# Reading a minibinder interface, side chain by side chain

Our target is the RsbT co-antagonist protein RsbRD N-terminal domain-containing protein from Chlorobiaceae.

Target sequence: MTRAWEQIVKENRNVLLERWTSSVVAMLPGGMSHGSLVATAIAEELGVLLDAVADRSMQAAEPIMRITRILAVQDIPPSKSLSILFMLKGMIEALPVECDHPCRDRLEELTLQAFDSYMKHRETIYQIKYDEARRKMHMALRRAEA

Starting minibinder: SDITAADIKEAKRQAVEIHGLPLDEDLDKDLSILNITEVEDDDPDEGGELFRFYFVDKKTGKMYMLDYRN

Every structure and every effect on binding we discuss comes from computational prediction, not from a laboratory measurement.

## 1. I18K

In the prediction, I18K seems to help binding. Ile18, in the binder's first helix, has no lasting contact with the target. Lysine forms a salt bridge with target Glu132, which presumably outweighs the like charge of target Arg135 nearby. This mutant becomes the current lead.

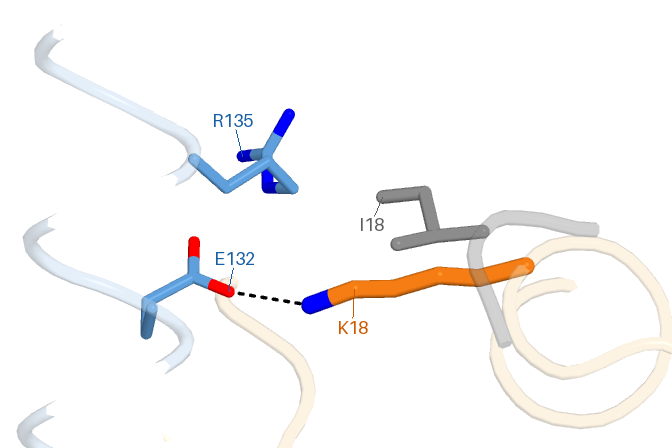
I18K beside target Glu132 and Arg135, with the old side chain gray, the new one orange and target residues blue. The close-ups each come from a single predicted structure, whose polar contacts are dashed; the text follows the consensus of the predictions, so the two can differ.

## 2. Y54W

With Y54W in place, the binder is predicted to bind more tightly. On the binder's second strand, Tyr54 rests against target Val73. Tryptophan keeps that contact and extends to target Ile125, Ile128 and Lys129, so its larger ring probably buries more nonpolar surface. Binder Met65 now meets target Lys129 too, although binder Arg52 brings a like charge close to it. We carry Y54W forward.

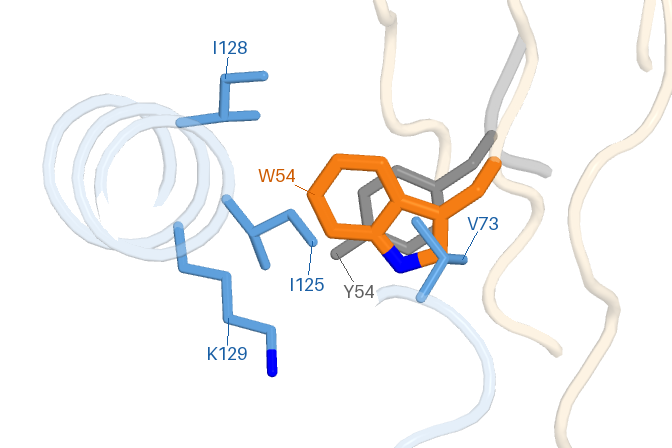
Y54W with target Val73, Ile125, Ile128 and Lys129.

## 3. G47D

In the G47D mutant, the binder's predicted hold on the target is essentially unchanged. Neither glycine nor aspartate at this loop position engages the target steadily, so the new charge has no evident partner there. The current lead stays.

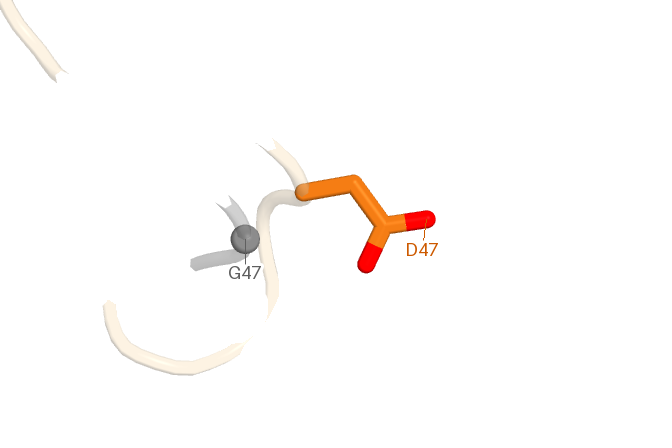
G47D, with no target residue near enough to show.

## 4. V56E

The V56E mutant looks, in the model, like neither a better nor a worse binder than the current lead. Val56, on the binder's second strand, lies against target Arg69. Glutamate preserves that contact and adds a salt bridge. Why no gain? Perhaps the attraction only repays the cost of drawing charged groups out of water. We keep valine.

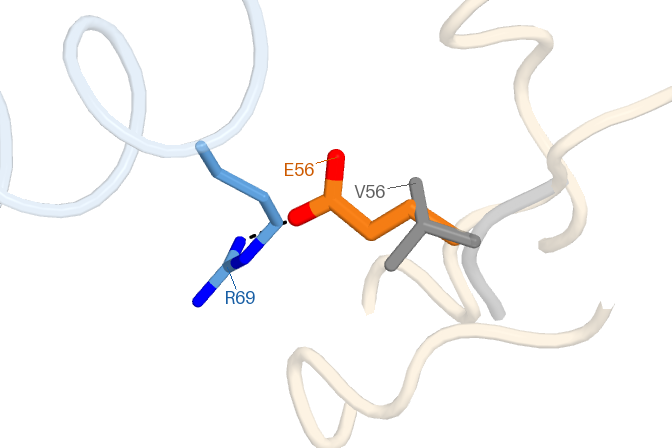
V56E beside target Arg69.

## 5. S32Q/D67Y

Together, the S32Q/D67Y substitutions enhance predicted affinity. On the binder's first strand, Ser32 has no steady partner, and glutamine merely grazes target Ala41, Arg69 and Ile70. On its third strand, replacing Asp67 with tyrosine trades a salt bridge to target Lys136 for packing against target Glu132.

Other contacts shift as well. Binder Asp42 takes over the bridge to target Lys136, binder Leu34 reaches target Ile70, and binder Ile36 meets target Ser33. Binder Asn35 loses its packing against target Val73 and Gln74 and its hydrogen bond to the Val73 backbone. We cannot credit either substitution alone, and both enter the current lead.

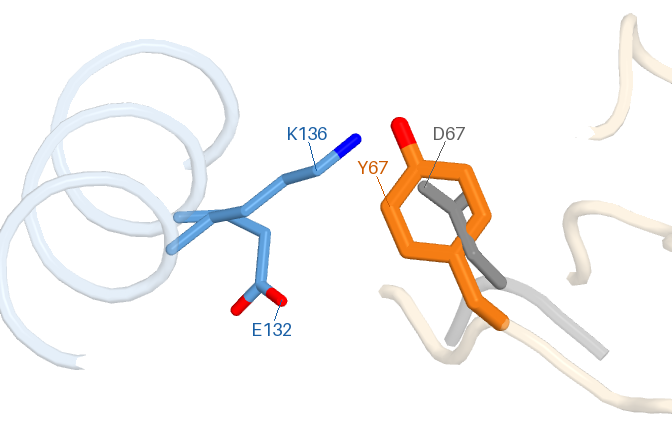
D67Y with target Glu132 and Lys136.

## 6. M63Y

M63Y seems not to matter for predicted binding. Met63, on the binder's third strand, sits against target Arg69, Thr124 and Ile125. Tyrosine retains these, adds target His121 and hydrogen bonds to the backbone of target Arg69. The contacts do not explain why this brings no benefit. Methionine stays.

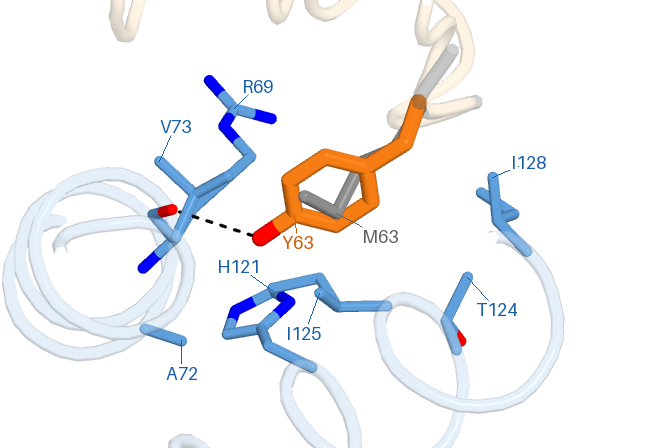
M63Y among target Arg69, Val73, His121, Thr124 and Ile125.

## 7. I3F/D42A

Once I3F/D42A is introduced, the binder is expected to bind more loosely. Both positions lie in binder loops. Ile3 packs against target His34 and makes a backbone hydrogen bond with it, whereas phenylalanine only brushes target Ser33. Alanine at 42 removes the salt bridge to target Lys136. Meanwhile, binder Asn35 moves its hydrogen bond from target Gln74 to the target's Val73 backbone and packs against both residues. Either substitution could be responsible, and we keep neither.

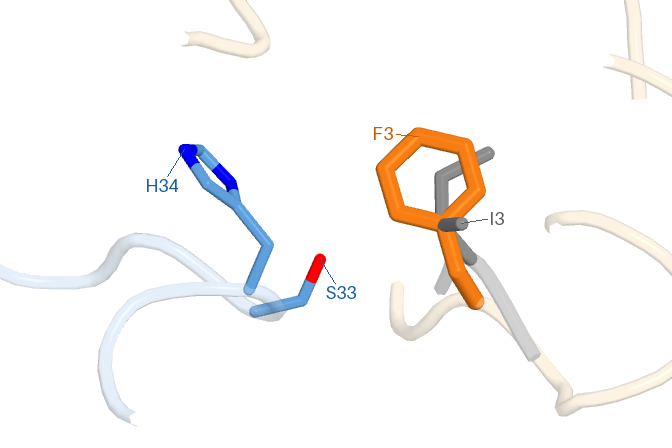
I3F near target Ser33 and His34.

## 8. W54V

In the W54V mutant, the binder's computed hold is weaker. Valine still touches target Val73, but gives up tryptophan's contacts with target Ile125, Ile128 and Lys129. Binder Leu34 also loses target Ile70. Being hydrophobic is apparently not enough here without the reach. We keep tryptophan.

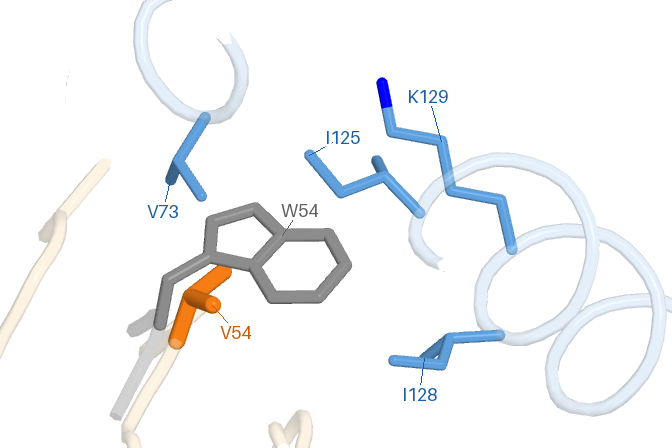
W54V facing target Val73, Ile125, Ile128 and Lys129.

## 9. Q32T/N35L

As modelled, Q32T/N35L looks like a far worse binder than the current lead. On the binder's first strand, threonine drops the glancing contacts of Gln32. Leucine cannot make the hydrogen bond from binder Asn35 to target Gln74, and instead leans on target Val73 and Gln74.

Around target His34, binder Ile3 and Ile8 let go, while binder Ile33 gains packing and Ile36 a backbone hydrogen bond. This rearrangement may contribute to the damage, but we cannot separate the substitutions. Both are set aside.

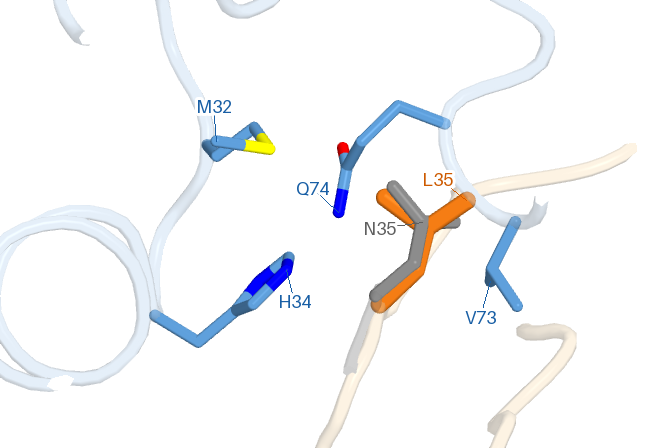
N35L with target Met32, His34, Val73 and Gln74.

## 10. W54I

The W54I substitution reduces predicted affinity. Like valine, isoleucine retains only target Val73, and binder Leu34 again parts from target Ile70. One more carbon evidently cannot replace a broad ring stretching across to target Ile125, Ile128 and Lys129. Tryptophan remains.

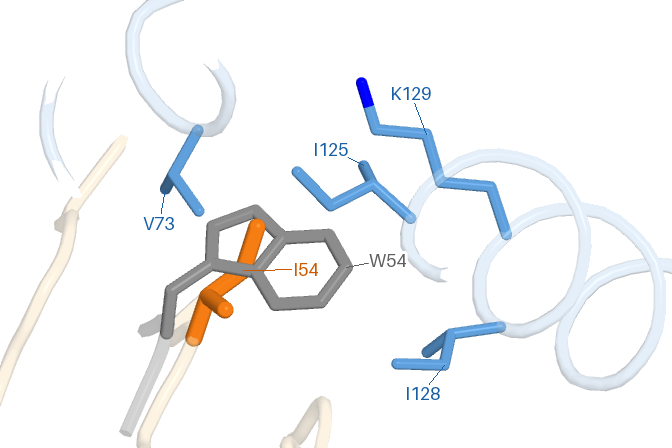
W54I facing target Val73, Ile125, Ile128 and Lys129.

## 11. L34I

L34I seems to make little difference to computed binding. Leu34, on the binder's first strand, nestles against target Arg69, Ile70 and Val73, with a backbone hydrogen bond to target Gln74. Isoleucine keeps everything except target Arg69, which picks up a backbone hydrogen bond with binder Gly61. A similar hydrophobic side chain appears acceptable, but we stay with leucine.

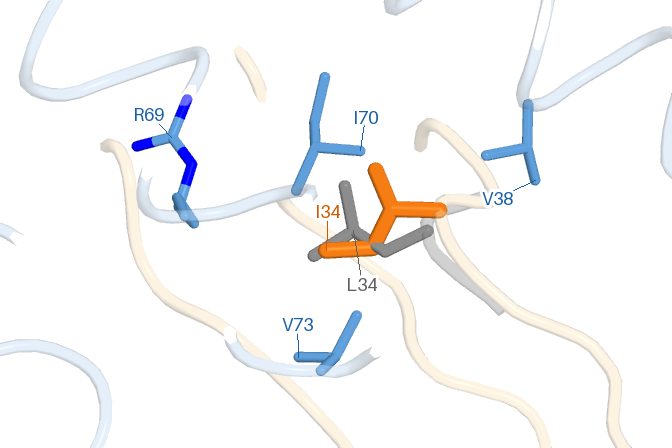
L34I among target Val38, Arg69, Ile70 and Val73.

## 12. L34S

With L34S, the binder is predicted to bind far more loosely. The backbone hydrogen bond to target Gln74 survives, but small, polar serine loses the packing against target Arg69, Ile70 and Val73. Binder Ile3 and Ile8 also leave target His34, and new packing by binder Asn35 does not compensate. Comparing this with isoleucine, we infer that nonpolar bulk here anchors the strand. We keep leucine.

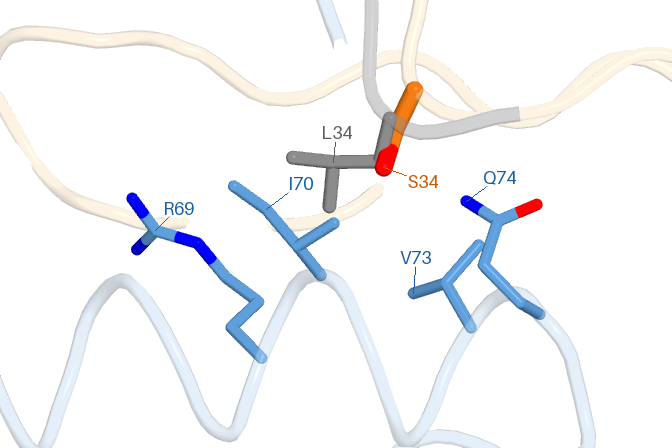
L34S with target Arg69, Ile70, Val73 and Gln74.

## 13. E25D

In the E25D mutant, the modelled hold on the target is about the same. This shortens a side chain in the binder's second helix while preserving its charge, and neither version has a lasting target contact. The current lead stands.

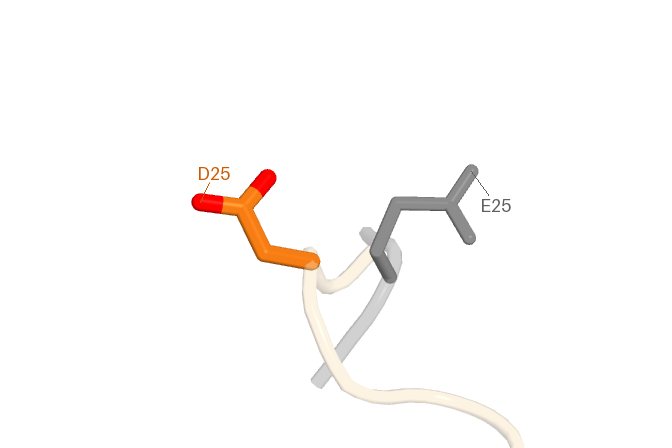
E25D, with no target residue close enough to draw.

## 14. M63I

In the prediction, M63I looks no better and no worse than the current lead. Isoleucine keeps target Arg69 and exchanges target Thr124 and Ile125 for Ile128, while binder Leu34 slips off target Arg69. Taken with tyrosine, this suggests that the position tolerates several largely nonpolar shapes. We retain methionine.

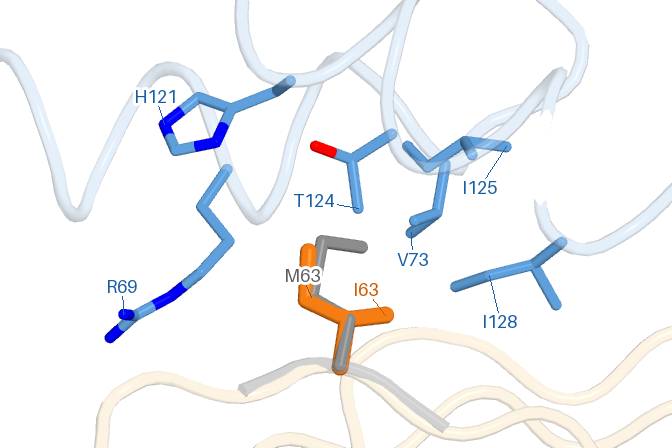
M63I among target Arg69, Thr124, Ile125 and Ile128.

## 15. S1R/N35F

The S1R/N35F substitutions reduce computed affinity. At the binder's amino terminus, Ser1 skims target Ser33, while arginine finds no steady partner. Phenylalanine at 35 gives up the hydrogen bond to target Gln74 for packing against target Pro29, Met32, Val73 and Gln74, and binder Leu34 loses target Ile70. As with leucine at 35, added packing may be a poor trade for that bond, though neither replacement is tested alone. The current lead stays.

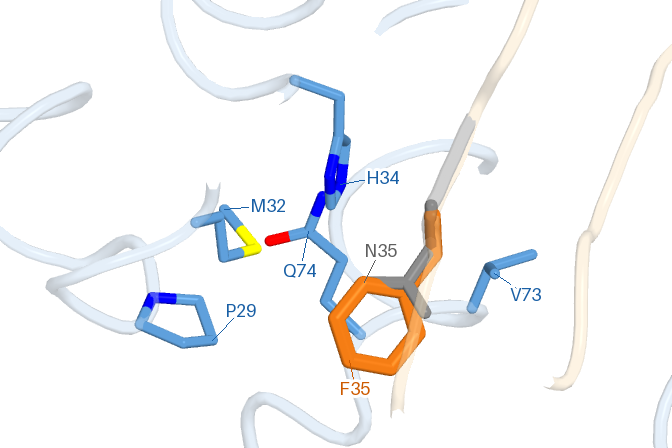
N35F with target Pro29, Met32, His34, Val73 and Gln74.

## 16. K18Y/M63Q

K18Y/M63Q seems to hurt predicted binding. Tyrosine at 18 replaces the salt bridge to target Glu132 with hydrogen bonds to target Glu132 and Arg135, and rests against that arginine. Polar glutamine at 63 keeps target Arg69 but loses target Thr124 and Ile125. Elsewhere, binder Ile3 and Asn35 lose their hydrogen bonds to the target, and binder Leu34 loses target Ile70. The missing charge pair, the thinner packing or both could matter. We adopt neither substitution.

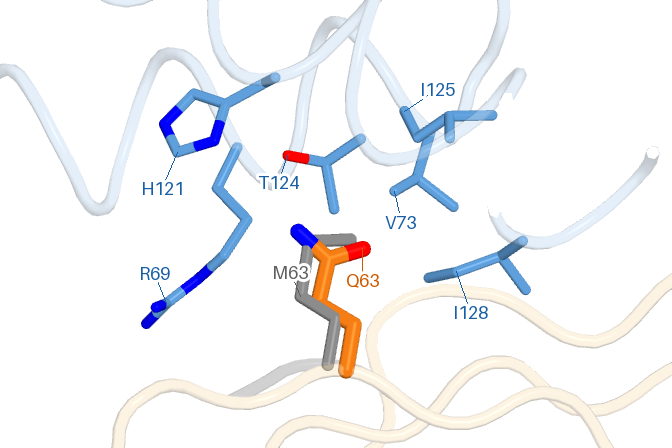
M63Q among target Arg69, Thr124, Ile125 and Ile128.

## What this target wants

The best design overall carries I18K/S32Q/Y54W/D67Y. It is predicted to bind far better than the start, and its interface is modelled with confidence.

Final sequence: SDITAADIKEAKRQAVEKHGLPLDEDLDKDLQILNITEVEDDDPDEGGELFRFWFVDKKTGKMYMLYYRN

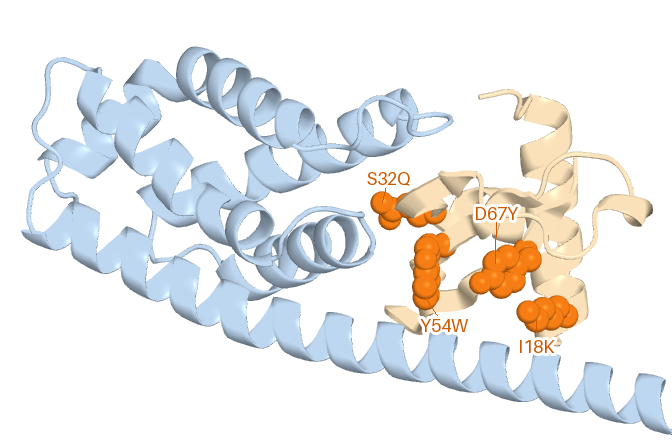
The final complex, with the target pale blue, the binder pale orange and side chains that differ from the start as orange spheres.

The predictions favor a hydrophobic center: leucine or isoleucine at binder position 34 against target Ile70 and Val73, and tryptophan at 54 spanning target Val73, Ile125, Ile128 and Lys129. At binder position 63, methionine, isoleucine and tyrosine serve about equally.

Around that center, they favor lysine at 18 opposite target Glu132, and the binder pair Gln32 and Tyr67. Less certainly, because the evidence comes from paired substitutions, they favor keeping binder Ile3 against target His34, binder Asn35 hydrogen bonded to target Gln74, and binder Asp42 paired with target Lys136.

Extra contacts alone do not guarantee a predicted gain, and the models suggest caution with large nonpolar residues at 35. What they most clearly tell us to avoid is a small polar side chain at 34 or a short branched one at 54.